User: The target is a DUF3168 domain-containing protein from Stappiaceae, possibly just one domain of it: MTSYVWPLQQAVYAALVAAALPHVVKIVDHRIERPKANDFPYVQIGEDGQSLQDDVSCADGSQEILNLHTWSRSRGQKQIKEIMGAIHGALHNTALTVSGLVSCHVFVESGRILDDPDGKTRHGVTTLRIYCREA
The starting minibinder is: DPRATVTMREIAVKRDGNGRVYRFYRFEYRSAKRDKTVYAVGFVDDDGNERNLFLTLEQLEALLQ

Predicted starting complex, target first:
């Protein structure tokens, strides 16, 4: 089995960029340390330094789980809900082109919205379920 | 360099028998590549977190009957 974790994350990044998400000022692969006001809102792919998680493997492919983290400092939940709705609209039931894979299909699962302890940052978690098929 | 747009509209509010509030949303996502209508229901779960469950139109209709 060939490792495709890095090409898959790169393909998700490219898809998020191509989605032209409203409000979003940047897409990163790590939480921004000591963020400034103009870093918000942003989308983080995956966990800090973590790769994709295999959920299920089968004879002809795998299920991959990837979390997207949306960080917002707008008042209330309107902005973060709009961004998460746009992520769903852009990615749900879509195909990714990934080097080394025959096919790669994305489904958006449910999300959560939490307030950060600082009382001003909203944190949204969107889970992608990605079905990958190897040659 | 056109950025996509999204609009969110709350389309219904319902309560269950325990008083939990469910808010239903319609999103219109518009980009150069695709247009999508997205439905969701939001509620506060038992841990106090806002949950957003994405719905098909059929699921929405069944819940709002």
């Amino acid at each position: 089995m060939t490792s495709y974790v890095w090409p898959l994350q790169q393909a998700v990044y490219a898809a998020l960029v191509a989605a032209a998400l409203p409000h979003v000022v940047k897409i990163v692969d790590h939480r921004i340390e000591r963020p400034k006001a103009n870093d918000f809102p942003y989308v983080q792919i995956g966990e800090d330094g973590q790769s994709l998680q295999d959920d299920v493997s089968c004879a002809d492919g795998s299920q991959e789980i990837l979390n997207l983290h949306t960080w917002s400092r707008s008042r209330g939940q309107k902005q973060i809900k709009e961004i998460m709705g746009a992520i769903h609209g852009a990615l749900h039931n879509t195909a990714l082109t990934v080097s080394g894979l025959v096919s790669c299909h994305v489904f958006v699962e449910s999300g959560r919205i939490l307030d950060d302890p600082d009382g001003k940052t909203r944190h949204g978690v969107t889970t992608l379920r990605i079905y990958c098929r190897e040659a | 360099d056109p950025r996509a747009t999204v609009t969110m509209r709350e389309i219904a509010v319902k309560r269950d028998g325990n008083g939990r509030v469910y808010r239903f949303y319609r999103f219109e996502y518009r980009s150069a590549k695709r247009d999508k209508t997205v439905y969701a229901v939001g509620f506060v779960d038992d841990d106090g977190n806002e949950r957003n469950l994405f719905l098909t139109l059929e699921q929405l209709e069944a819940l709002l009957q």
How does it sit?

Expert: The binder lays its strands across the target helix carrying K81, G85 and G89. Binder E50 and N52 pair backbone to backbone with the target strand at I113 and G111, while binder R3 and A4 hold the target loop spanning A20 to V24. All structures and binding effects here come from computation, not measurement.

User: What does R3M/Y25W do to the binder?

Expert: R3 hydrogen-bonds to the backbone of target L21 and V24 and touches P22; Y25 lies against target K81 and hydrogen-bonds to it. The substitutions are predicted to be severely damaging, leaving no reliable pose. Losing those polar anchors may be why, though neither change is isolated.

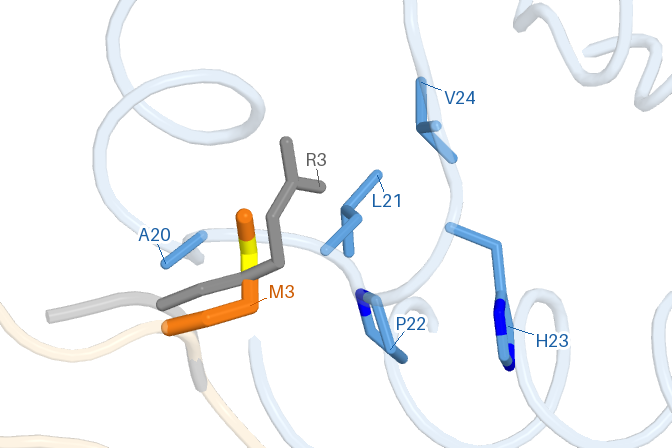
R3M beside target L21, P22 and V24, with the old side chain gray, the new one orange and target residues blue. In every panel, a dashed line is a polar contact in that particular model; a bond that most other predictions lack is treated as absent in the text.

User: And V6I/R51Q?

Expert: V6 rests on target P22, E82 and A86, and R51 on target R112. The modelled interface improves, making this variant the incumbent, the best so far, on which further substitutions build. I6 keeps the same neighbors, Q51 only grazes R112, and binder M8 reaches target E82. Fuller packing or relief of repulsion between arginines could explain it.

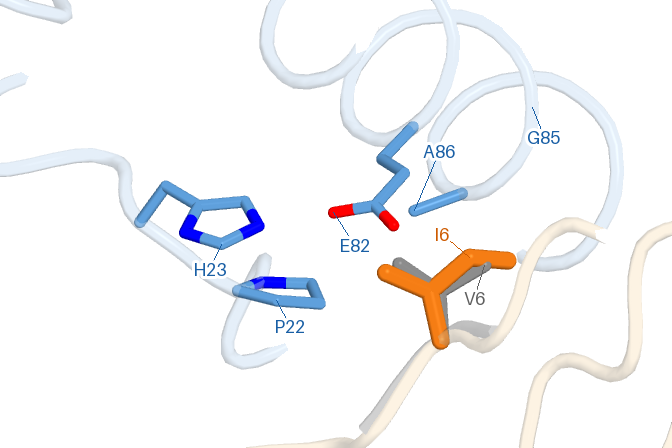
V6I among target P22, E82 and A86.

User: What about E50D?

Expert: E50 forms a salt bridge with target K81 and pairs with target I113. The variant is predicted to bind more tightly and becomes the incumbent. D50 keeps the pairing and trades the salt bridge for a hydrogen bond to target Q77, while binder Y25 loses its bond to K81. The shorter carboxylate apparently fits this strand edge better.

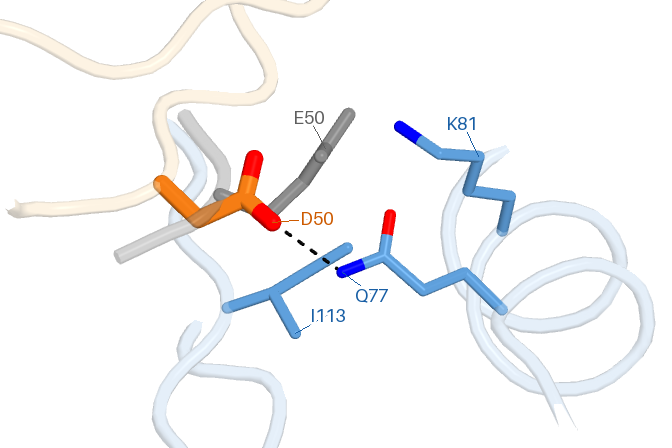
E50D with target Q77, K81 and I113.

User: What if that position takes leucine, D50L?

Expert: D50 bonds to target Q77 and the I113 backbone. The modelled interface deteriorates sharply. The binder adopts a different pose, with L50 against target W6 and Q10. Leucine cannot hydrogen-bond to Q77, which may loosen the original arrangement.

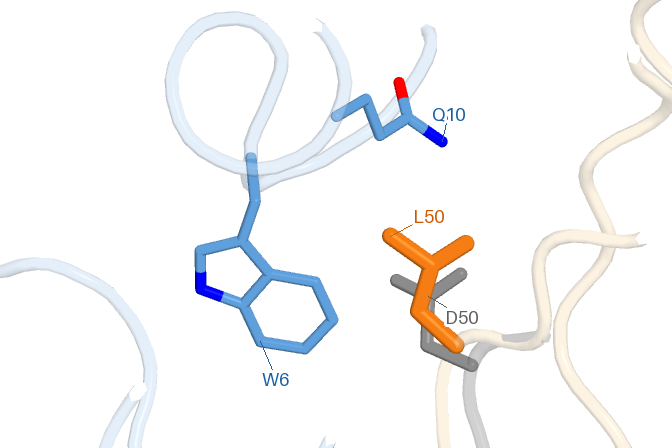
D50L with target W6 and Q10, the binders superposed.

User: How does F27Y/R34Q fare?

Expert: F27 covers target K81, E82 and G85; R34 bonds to the backbone of target G89 and H92. The pair is computed to be unfavorable. Y27 gains a bond to the K81 backbone but leaves E82, and Q34 merely brushes G89 and A90. The new bond may not repay the lost arginine contacts.

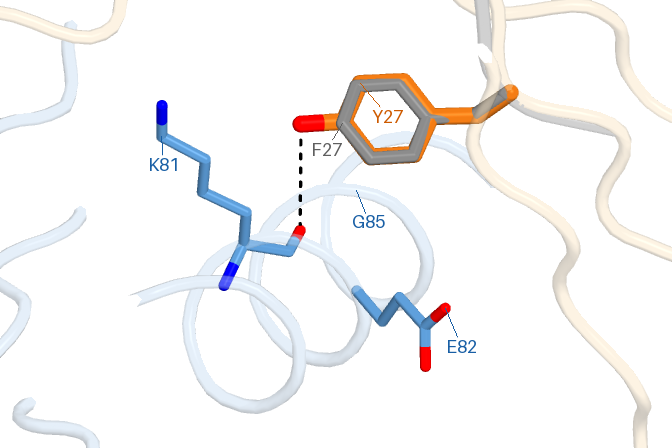
F27Y against target K81, E82 and G85.

User: What happens with R3S/M8Y?

Expert: R3 grips the target loop at L21 and V24, and M8 lies along target K78 and K81. This variant is predicted to bind far more weakly, with no dependable pose. Serine is probably too short to replace arginine, although the bulky tyrosine could also be responsible.

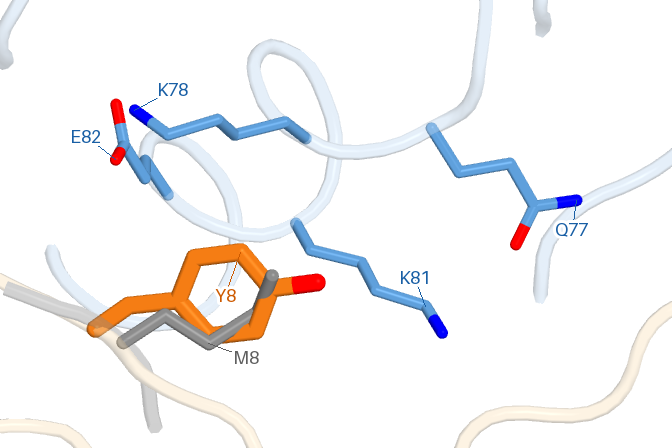
M8Y near target K78, K81 and E82.

User: And A4V alone?

Expert: A4 makes a backbone hydrogen bond with target A20. Valine is predicted to be highly damaging. It touches A20 and P22, but that bond disappears, as does binder R3's hold on the loop, and binder D50 sits near the like-charged target D115. The branched side chain seems to dislodge the binder's tip.

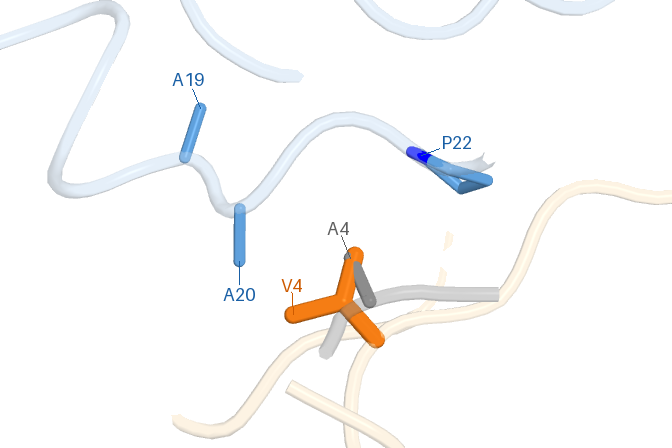
A4V beside target A19, A20 and P22.

User: What comes of V38F/N52F?

Expert: V38 touches target H88; N52 pairs with target G111 and touches I113. Together the substitutions are predicted to be advantageous, giving a new incumbent. F38 spreads over target G85, H88 and G89, while F52 keeps the pairing and packs against K81, M84 and I113. Glycines leave the helix surface open, which plausibly suits a flat ring, but the credit cannot be divided.

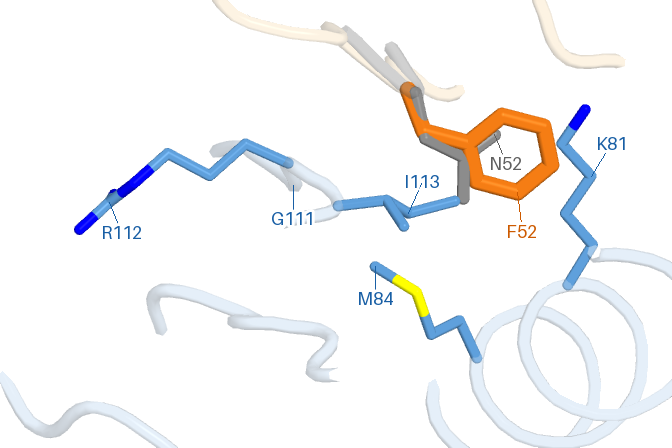
N52F among target K81, M84, G111 and I113.

User: How about D50I on that background?

Expert: D50 still links target Q77 and I113. Isoleucine is computed to be strongly unfavorable, and no trustworthy pose emerges. As with leucine, losing the polar contact is a likely cause.

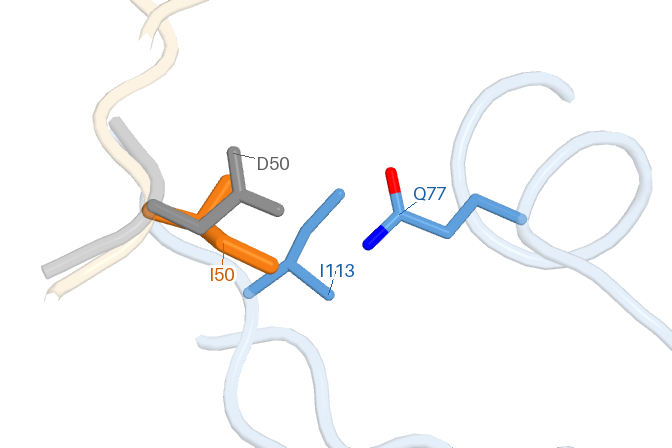
D50I with target Q77 and I113, the binders superposed.

User: What does I6N/Y29F do?

Expert: I6 sits among target P22, E82, G85 and A86; Y29 covers target A86, G89 and A90. The modelled interface deteriorates greatly. F29 keeps those neighbors, while N6 bonds to the E82 backbone and packs only against A86. Lost nonpolar contact at position 6 is the likelier explanation, though unproven.

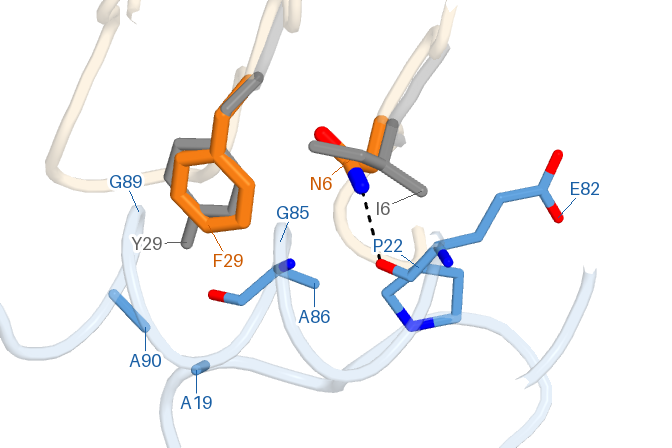
I6N/Y29F near target P22, E82, A86, G89 and A90.

User: And F27D/Y29S?

Expert: These rings cover the target helix, F27 at K81 and G85, Y29 at A86, G89 and A90. Replacing them is predicted to be very damaging, and the binder finds no convincing placement. Small polar side chains presumably leave that surface uncovered.

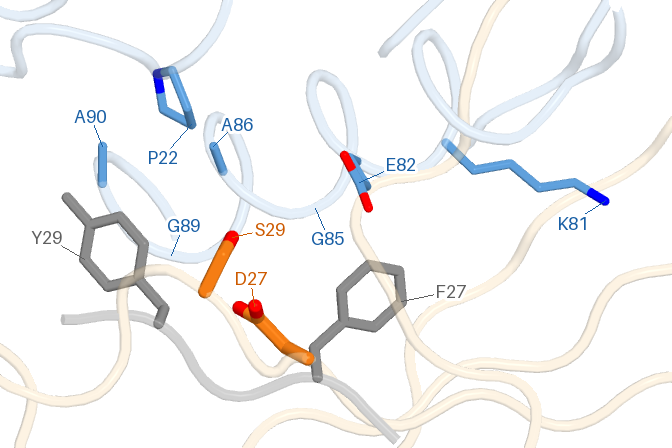
F27D/Y29S near target K81, G85, A86 and G89, the binders superposed.

User: What about A4W?

Expert: A4 has its backbone bond to target A20. The variant is predicted to bind much more weakly. W4 contacts target A19 through P22 and bonds to the A19 and A20 backbone, yet binder R3 loses its bonds to L21 and V24. The added contacts seem to cost the arginine its anchorage.

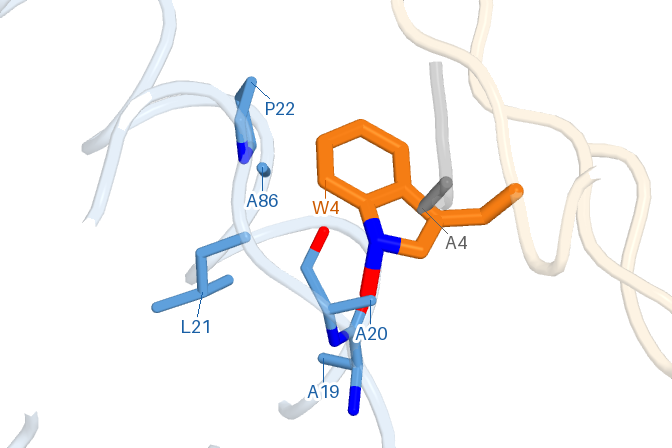
W4 of the A4W variant along target A19, A20, L21 and P22.

User: How does A4L/F38I turn out?

Expert: A4 adjoins target A20, and F38 spans target G85, H88 and G89. The combination is computed to be markedly unfavorable. L4 touches target P22 and A86, binder R3 again loses its loop bonds, and I38 reaches only H88. Crowding at the loop and reduced helix coverage may both contribute.

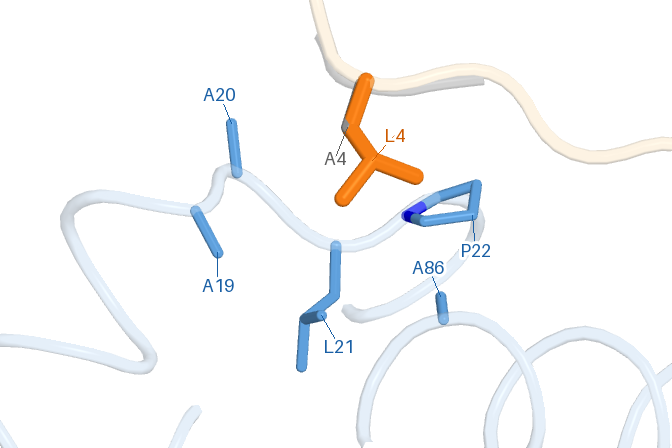
A4L near target A20, P22 and A86.

User: And K36E/F38W?

Expert: K36 bonds to the backbone of target G89 and H92, next to where F38 lies on the helix. The modelled interface deteriorates substantially. E36 scarcely reaches G89, and W38 contacts H88 and H92 instead of the glycines. Glutamate cannot donate hydrogen bonds to backbone carbonyls, and tryptophan may be oversized.

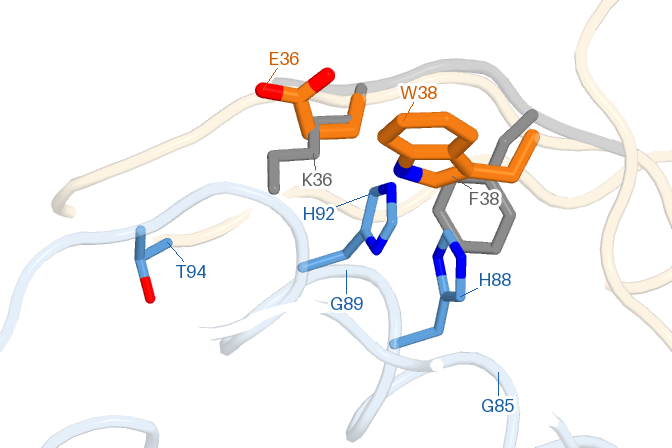
K36E/F38W near target G85, H88, G89 and H92.

User: What does A4S do?

Expert: A4 meets target A20 through its backbone. Serine is predicted to be tolerated, with essentially no change, so the incumbent stays. S4 keeps that bond and adds hydrogen bonds to the target A19 and A20 backbone. Since binder R3 stays attached, small size seems to matter more here than extra bonding.

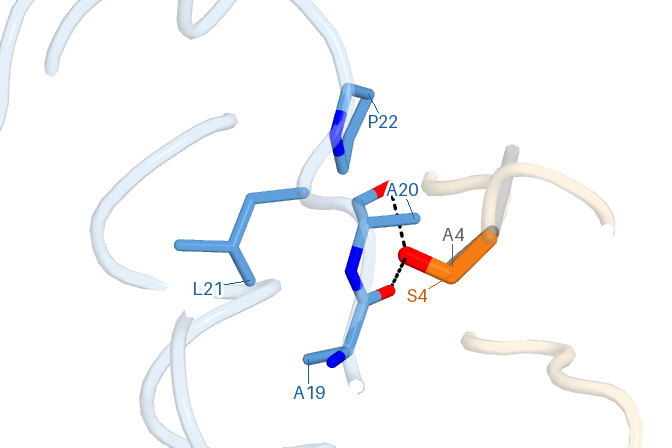
A4S beside target A19 and A20.

User: What about D50W/Q51N?

Expert: D50 engages target Q77 and I113, while Q51 skims target G111 and R112. The variant is predicted to bind more weakly. N51 remains peripheral; W50 keeps the strand pairing and leans on target K81, but loses Q77. Binder Y25 loses its bond to K81 and F27 its packing there, suggesting that tryptophan intrudes on them.

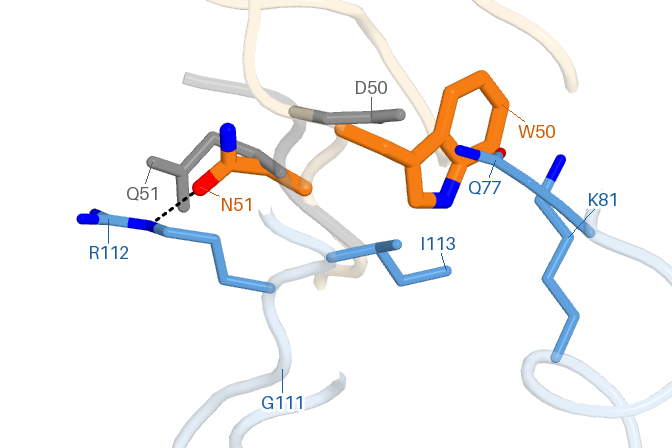
D50W/Q51N near target Q77, K81, R112 and I113.

User: Which design is best overall?

Expert: The incumbent carrying V6I/V38F/E50D/R51Q/N52F has a confident modelled interface and is predicted to bind far more tightly than the start: DPRATITMREIAVKRDGNGRVYRFYRFEYRSAKRDKTFYAVGFVDDDGNDQFLFLTLEQLEALLQ

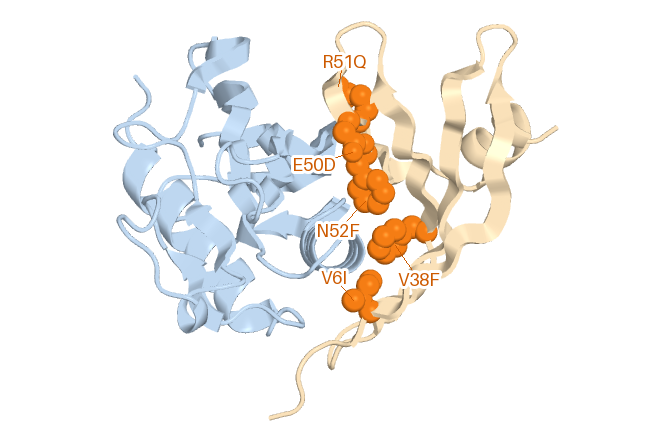
The final complex, target pale blue and binder pale orange, with side chains that differ from the start as orange spheres.

User: What does this target want from a binder?

Expert: The predictions favor nonpolar cover for the target helix from K81 to A90: binder I6 and M8, with aromatic rings at 27, 29, 38, 52 and 54. They also favor backbone pairing with target G111 and I113, with a short acid at binder 50 reaching target Q77. Around the rim, binder R3, Y25, R34 and K36 supply hydrogen bonds, and position 4 suits alanine or serine. Several of these preferences rest on paired substitutions or contacts alone.

The clearest things to avoid are larger side chains at binder 4 and hydrophobic ones at 50. Less certainly, the predictions discourage replacing R3 or K36, or putting small polar residues over the helix.